Designing a minibinder against bacterial GMP synthase

The target is bacterial GMP synthase (glutamine-hydrolyzing).

Target sequence: MKIGILLTGHPPDELQDKFSEYDAMFAALLDGNGFTYETFAVVDGQFPKDAFQADGWIITGSRHGAYEDHAWIPPLEDLIRAVQHSGRPLIGVCFGHQIIAQALGGKVEKFTGGWAVGRTEYDLDGQSVTLNAWHQDQVVELPEGARVIGANDFCRNAMVSYGDNIWTVQAHPEYGDAFIQGLMETRGKGVVPDPLMEAAANRLPGPDDNATIGRHMAEFLKKERA

Starting binder sequence: MTKEKFLEALEGYFDIEAIEEEFAKAGLTLEEFLEKIFENYDENYEEIDEAIDEAFEEIKEYFEDEKDFGILEGFRKQMKILIPYLKRKEQ

The predicted pose of the binder on its target:
């Protein structure tokens, strides 16, 4: 099964010696499922020809807001709607979660309640799952047909499905503790409030449910659809 | 720490105008809300988490839209981090 990875951002330059690009992080998270990958850096203007160039799709995170005026955002939204119509599976993570909601008629905003940083707990169908978060934006209005499947009190729309072929998550199952620490030391400086980064650092290291969510993502991508 | 110093510190961490808009939906100001917190706990800050929670529970019923309350939940949680942090910086 060929997975198209739509890169909407790059890790900080300062971390490139220790950490791979986001496409390789997802490949590692989904390892052991027989997937092959093709990467499209849509943030750099590199788009697939159409929704059929891969058997399933993943949209990665970005430092950009979905509401920002970038030349690559409108064609990405068009691609999202084309993938939805095709019935092929689509997963969105962080920015990917947000841009999918926006493309389908929802609303994304810089969240007045502030940042979510580091180890965060969510209710997924009555089960507590722990994932690393790194976001200030949230989906504040859901499009029609959205079904919330995961939430907490801070992030009411944390995991969302649309029909049987789109699944999204606000947090980062592809981020381990070391990468969160790296973000706090680089991209977070002067952007994320110091008290929040200190509190997040005090929760490191620790267990997470990255592998459990990775298995759910792989099952979702492999699910047989009529 | 005075209420005025605390308000000044908050401006470094939050979008105060946006938070004021959320409080205005309940007929409150951020300043009135902060007074509830400072009234509800000892100046030594040892019970600040409980004071914050009590203040938010007191205003919870004035918000009709669950989405607005989600924003205030974020503010509540970040204050529980920020206030002890600022107290440590005073010492």
């Amino acid at each position: 099964m060929k997975i198209g990875i739509l890169l909407t951002g790059h890790p900080p330059d300062e971390l490139q010696d220790k950490f791979s690009e986001y496409d390789a992080m997802f490949a590692a998270l989904l390892d052991g499922n027989g997937f092959t990958y093709e990467t499209f850096a849509v943030v750099d203007g590199q788009f697939p020809k159409d929704a059929f160039q891969a058997d399933g799709w993943i949209i990665t995170g970005s430092r950009h807001g979905a509401y920002e005026d970038h030349a690559w955002i409108p064609p990405l939204e068009d691609l999202i709607r084309a993938v939805q119509h095709s019935g092929r599976p689509l997963i969105g993570v962080c920015f990917g979660h947000q841009i999918i909601a926006q493309a389908l008629g929802g609303k994304v905003e810089k969240f007045t309640g502030g940042w979510a940083v580091g180890r965060t707990e969510y209710d997924l169908d009555g089960q507590s799952v722990t994932l690393n978060a790194w976001h200030q934006d949230q989906v504040v209005e859901l499009p029609e047909g959205a079904r919330v499947i995961g939430a907490n009190d801070f992030c009411r729309n944390a995991m969302v499905s649309y029909g049987d072929n789109i699944w999204t998550v606000q947090a980062h199952p592809e981020y381990g503790d070391a990468f969160i620490q790296g973000l706090m030391e680089t991209r977070g400086k002067g952007v994320v409030p110091d008290p929040l980064m200190e509190a997040a650092a005090n929760r490191l290291p620790g267990p997470d449910d990255n592998a459990t969510i990775g298995r759910h993502m792989a099952e979702f991508l492999k699910k047989e659809r009529a | 720490m005075t209420k005025e110093k605390f308000l000044e510190a908050l401006e470094g961490y939050f979008d105060i105008e946006a938070i004021e808009e959320e409080f205005a939906k309940a007929g409150l100001t951020l300043e009135e809300f902060l007074e509830k917190i400072f009234e509800n706990y000892d100046e030594n800050y040892e019970e600040i988490d409980e004071a914050i929670d009590e203040a938010f529970e007191e205003i919870k019923e004035y918000f009709e839209d669950e989405k607005d309350f989600g924003i205030l939940e974020g503010f509540r949680k970040q204050m529980k981090i920020l206030i002890p942090y600022l107290k440590r910086k005073e010492q």

All structures and binding effects described here come from computation, and none has been measured.

Q: With the starting binder as the reference, the design to beat, what does Glu73Asp/Tyr85Phe do?

A: Predicted affinity is much lower. In the reference, the binder's Glu73 lies against the target's Asp153 despite their like charges, and Tyr85 packs on the target's Pro195 and Glu198. The mutations shorten the acid and remove the tyrosine's hydroxyl. The new design has no reliable pose, and either change could be responsible.

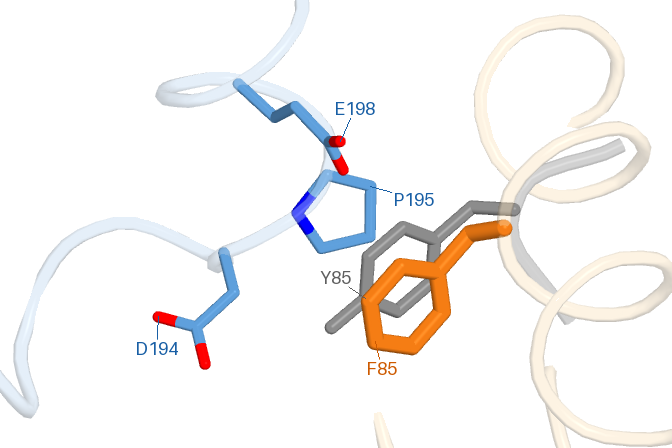
Tyr85Phe near the target's Asp194, Pro195 and Glu198, with the old side chain in gray, the new one in orange and target residues in blue. The close-ups each come from a single predicted structure, whose polar contacts are dashed; a bond that most other predictions lack is treated as absent in the text.

Q: How does the starting binder fare with Tyr13Val/Glu66Gln?

A: The pair is predicted to weaken binding. Tyr13, in the binder's first helix, rests on the target's Pro193 and Pro195, while Glu66, in the fifth, forms a salt bridge with the target's Arg156. Valine lacks the broad ring that suits proline, and glutamine lacks the charge. With the pose uncertain, neither loss can be singled out.

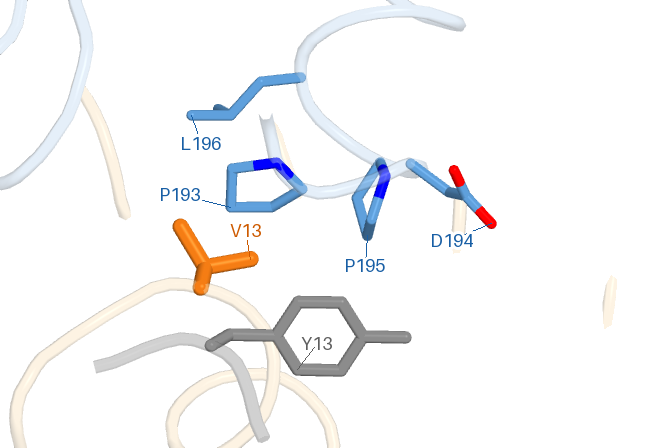
Tyr13Val beside target residues Pro193 to Leu196.

Q: What about Ile71Ser alone?

A: The predicted effect is strongly negative. The binder's Ile71 packs against Phe111 and Thr112 in a target loop. The serine design cannot be placed with confidence, probably because a small polar side chain leaves that hydrophobic contact unfilled.

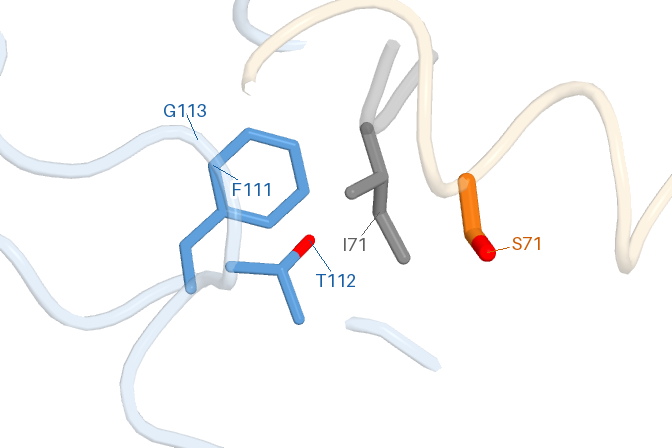
Ile71Ser with the target's Phe111, Thr112 and Gly113.

Q: What happens with Glu66Ala?

A: Predicted affinity increases greatly, and this design becomes the reference. Ala66 packs against the target's Arg156 where glutamate made a salt bridge. Nearby, the binder's Lys67 gains a salt bridge to the target's Glu109 and contact with Val140, and the binder's Phe69 meets the target's Asp153. Further along the helix, Gln78 loses its packing on the target's Gly114 and its hydrogen bond to the Trp115 backbone.

A plausible reading is that the small, helix-friendly alanine lets this end of the helix settle differently, which the longer glutamine tried earlier may not allow. An exposed salt bridge can be worth less than the contacts that replace it.

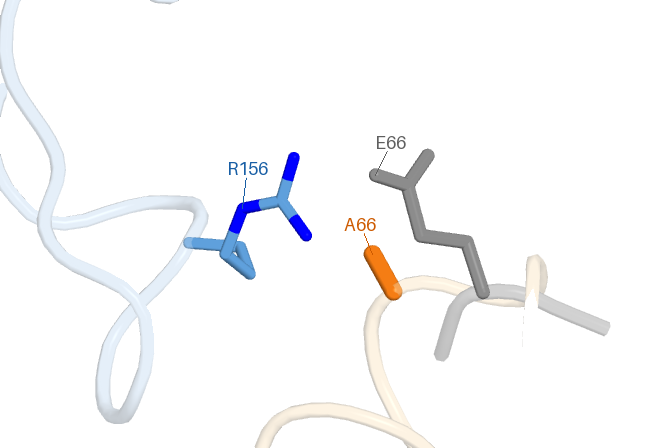
Glu66Ala next to the target's Arg156.

Q: With Ala66 in place, what does Gly74Asp do?

A: It is expected to hurt considerably. The binder's Gly74 only grazes the target's Gly113 and Phe154, and no dependable pose emerges with aspartate. A light contact need not mean spare room: glycine may be what lets the helix approach so closely.

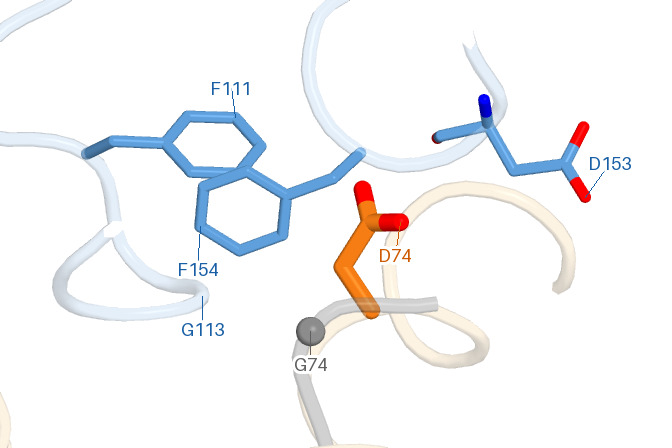
Gly74Asp among the target's Phe111, Gly113, Asp153 and Phe154.

Q: How does Tyr13Lys/Gly70Leu compare with the reference?

A: Predicted affinity falls sharply. The binder gives up the ring lying on the target's Pro193 and Pro195, and adds bulk where Gly70 skims the target's Phe111, Asp153 and Phe154. Lost packing, crowding or both could explain why its position on the target becomes uncertain.

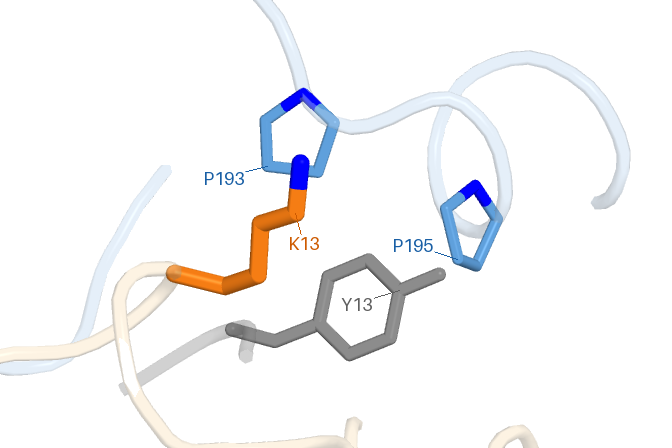
Tyr13Lys, laid onto the earlier design's pose, with the target's Pro193 and Pro195.

Q: What is the effect of Phe14Met/Lys67Arg?

A: The predicted effect is positive, and both mutations enter the reference. Phe14, in a binder loop, had no consistent contact with the target, whereas methionine brushes Thr112 and Gly113. Arg67 keeps lysine's salt bridge to the target's Glu109 and its packing on Val140. The binder's Glu73 loses contact with the target's Phe154. These small shifts do not reveal which mutation matters.

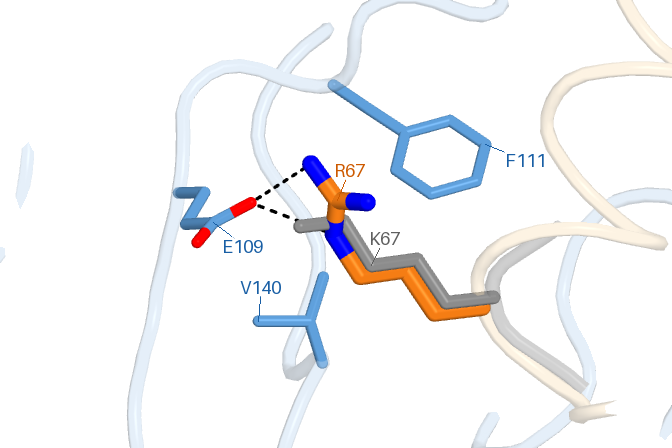
Lys67Arg with the target's Glu109, Phe111 and Val140.

Q: And if Glu22Val/Phe75Met is added?

A: Binding is predicted to weaken substantially. The binder's Glu22 just reaches the target's Thr112 and valine makes no lasting contact, while position 75 grazes the target's Gly113 either way. The binder's Met14 now packs on Gly113, and Ala18 replaces Ile19 against Thr112. The contacts do not explain so large a drop, though the binder's own packing might be disturbed.

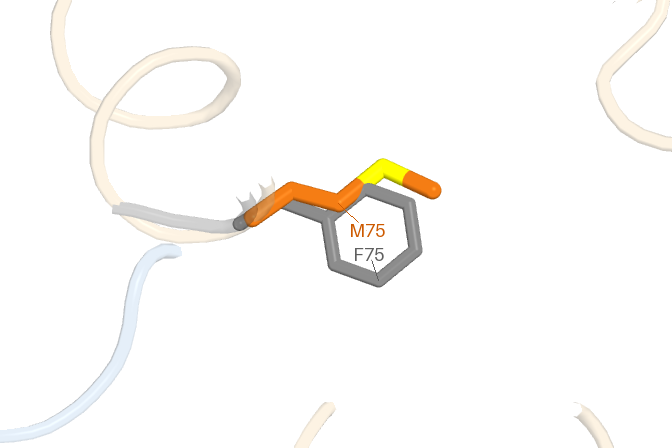
Phe75Met, with no target residue close enough to be drawn.

Q: What does Arg67Lys do, with Met14 retained?

A: Predicted affinity decreases. Both side chains pair with the target's Glu109 and pack on Val140, so the contacts alone do not distinguish them. Arginine's broad, flat guanidinium group may meet the carboxylate with better geometry. This comparison isolates position 67 and suggests that arginine contributed to the earlier gain.

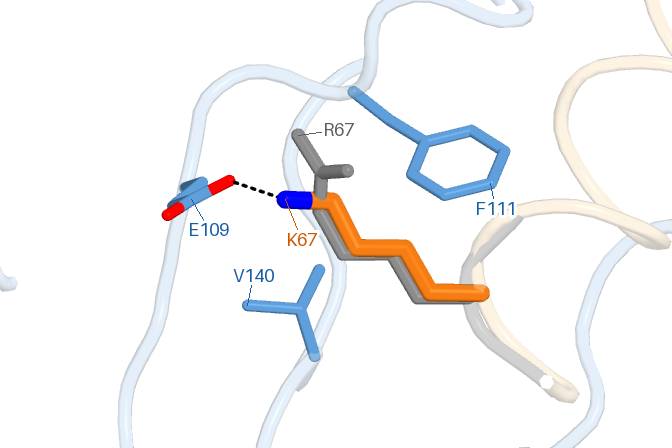
Arg67Lys beside the target's Glu109, Phe111 and Val140.

Q: What about Arg67Met at the same position?

A: This mutation is expected to hurt. Methionine still packs on the target's Val140 and also reaches Arg156, but the salt bridge to Glu109 is gone. The binder's Glu73 regains the target's Phe154, while Phe69 leaves Asp153. Taken with lysine, this suggests that neither a greasy chain nor just any positive charge matches arginine here.

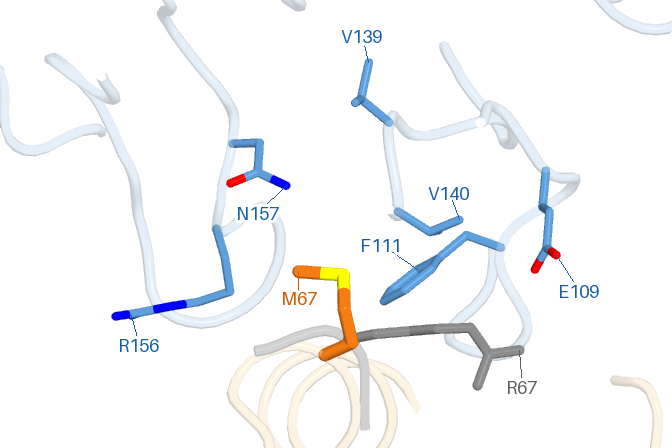
Arg67Met among the target's Glu109, Phe111, Val139, Val140, Arg156 and Asn157.

Q: The reference keeps Arg67. How does it respond to Glu73Lys/Tyr85Asp?

A: Predicted affinity is far lower. On paper, lysine turns the binder's like-charge encounter with the target's Asp153 into an attraction. Aspartate, however, removes the ring packed on the target's Pro195 and puts an acid near Glu198. No trustworthy pose remains to show which change dominates.

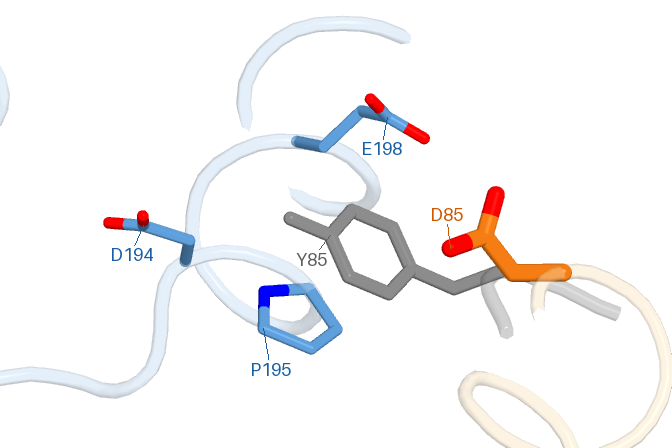
Tyr85Asp, laid onto the earlier design's pose, near the target's Asp194, Pro195 and Glu198.

Q: And Glu73Lys/Tyr85Glu?

A: Again the predicted effect is strongly negative, and the pose is unresolved. Glutamate reaches further than aspartate, but still offers the target's Pro195 no ring and may repel Glu198. Since both Lys73 designs also replace Tyr85, we cannot tell what lysine alone would do opposite the target's Asp153.

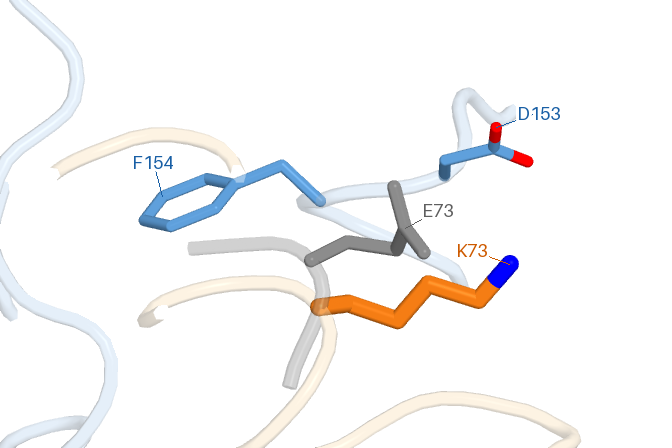
Glu73Lys facing the target's Asp153 and Phe154.

Q: What comes of Leu34Phe/Ile81Ala?

A: The pair is predicted to strengthen binding, and both mutations are carried forward. Position 34, in the binder's third helix, has no regular target contact before or after. Ile81 packed on the target's Pro195, Leu196 and Ala199, and alanine keeps only Pro195. Meanwhile the binder's Lys77 gains contact with the target's Leu196, Phe69 with Arg156, and Glu73 with Phe154, although Ile19 leaves Thr112. The smaller side chain may let the helix sit closer, or Phe34 may adjust the binder's fold, so neither can take the credit alone.

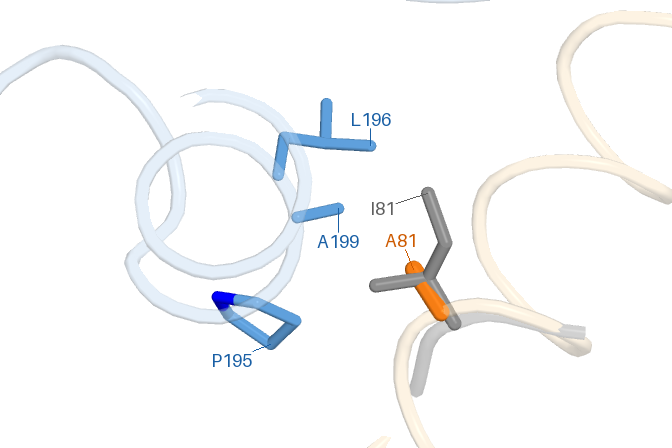
Ile81Ala with the target's Pro195, Leu196 and Ala199.

Q: What does Gly74Arg do to this reference?

A: Predicted affinity decreases steeply, and the binder has no convincing placement. Glycine lay lightly against the target's Gly113 and Phe154. Since an acid and a base both fare badly here, lack of space is a likelier cause than the sign of the charge.

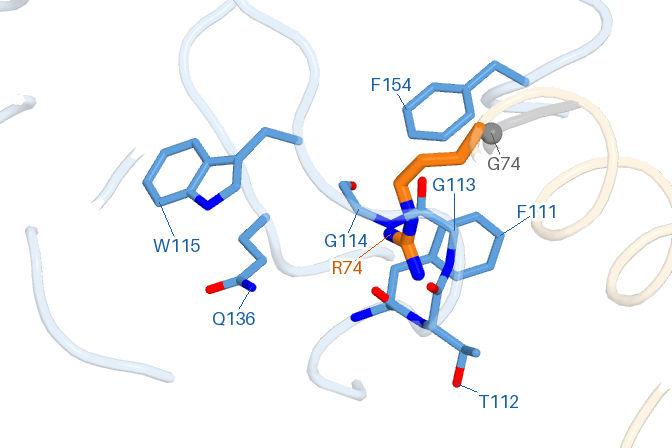
Gly74Arg, laid onto the earlier design's pose, among target residues Phe111 to Trp115, Gln136 and Phe154.

Q: How does Leu82Tyr/Tyr85His fare?

A: It is expected to hurt a great deal. The binder's Tyr82 keeps leucine's contact with the target's Pro195 and adds Pro193. His85 stays on Pro195 but trades tyrosine's packing on Asp194 and Glu198 for a hydrogen bond to Glu198. Elsewhere, the binder's Phe69 loses the target's Arg156 and Lys77 loses Leu196. One or both mutations may shift the helix, costing more than the new contacts provide.

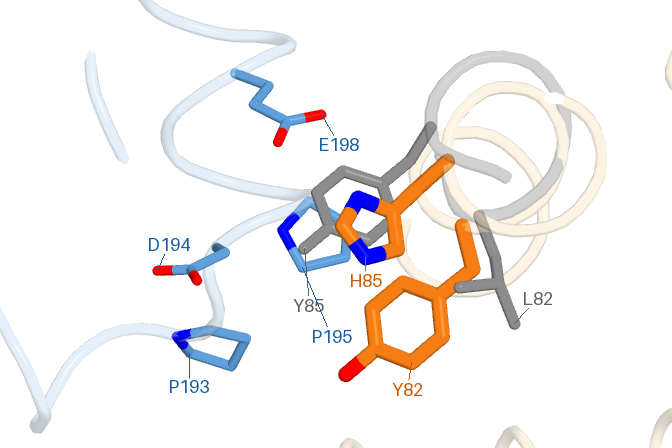
Leu82Tyr/Tyr85His with the target's Pro193, Asp194, Pro195 and Glu198.

The best design overall carries Phe14Met/Leu34Phe/Glu66Ala/Lys67Arg/Ile81Ala. Its predicted affinity is much higher than the starting binder's, and its interface is modelled with confidence.

Final binder sequence: MTKEKFLEALEGYMDIEAIEEEFAKAGLTLEEFFEKIFENYDENYEEIDEAIDEAFEEIKEYFEDARDFGILEGFRKQMKALIPYLKRKEQ

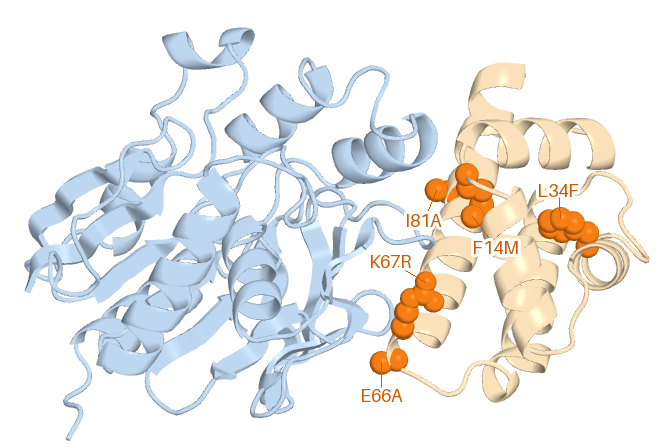
The whole final complex, with the target in pale blue, the binder in pale orange and side chains that differ from the start as orange spheres.

What does this target want from a binder? The predictions favor a closely fitting fifth helix. At one end they prefer small Ala66 against the target's Arg156, and Arg67 against Glu109 and Val140. In the middle they favor hydrophobic Ile71 on the target's Phe111 and Thr112, and glycine at binder position 74. The binder's Phe69 and Glu73 line the target's Asp153 region, while Lys77 and Gln78 hydrogen-bond to the backbone of the target's Trp115 and Gly113, respectively.

Around the target's Pro195, the modelled binder offers the rings of Tyr13 and Tyr85 and the nonpolar Ala81 and Leu82, with Arg88 pairing with the target's Glu198. The predictions argue against serine at binder position 71, charged side chains at 74, and lysine or methionine in place of Arg67. They also favor keeping Tyr13, Gly70, Glu73 and Tyr85, though more tentatively, since each was changed only alongside another mutation.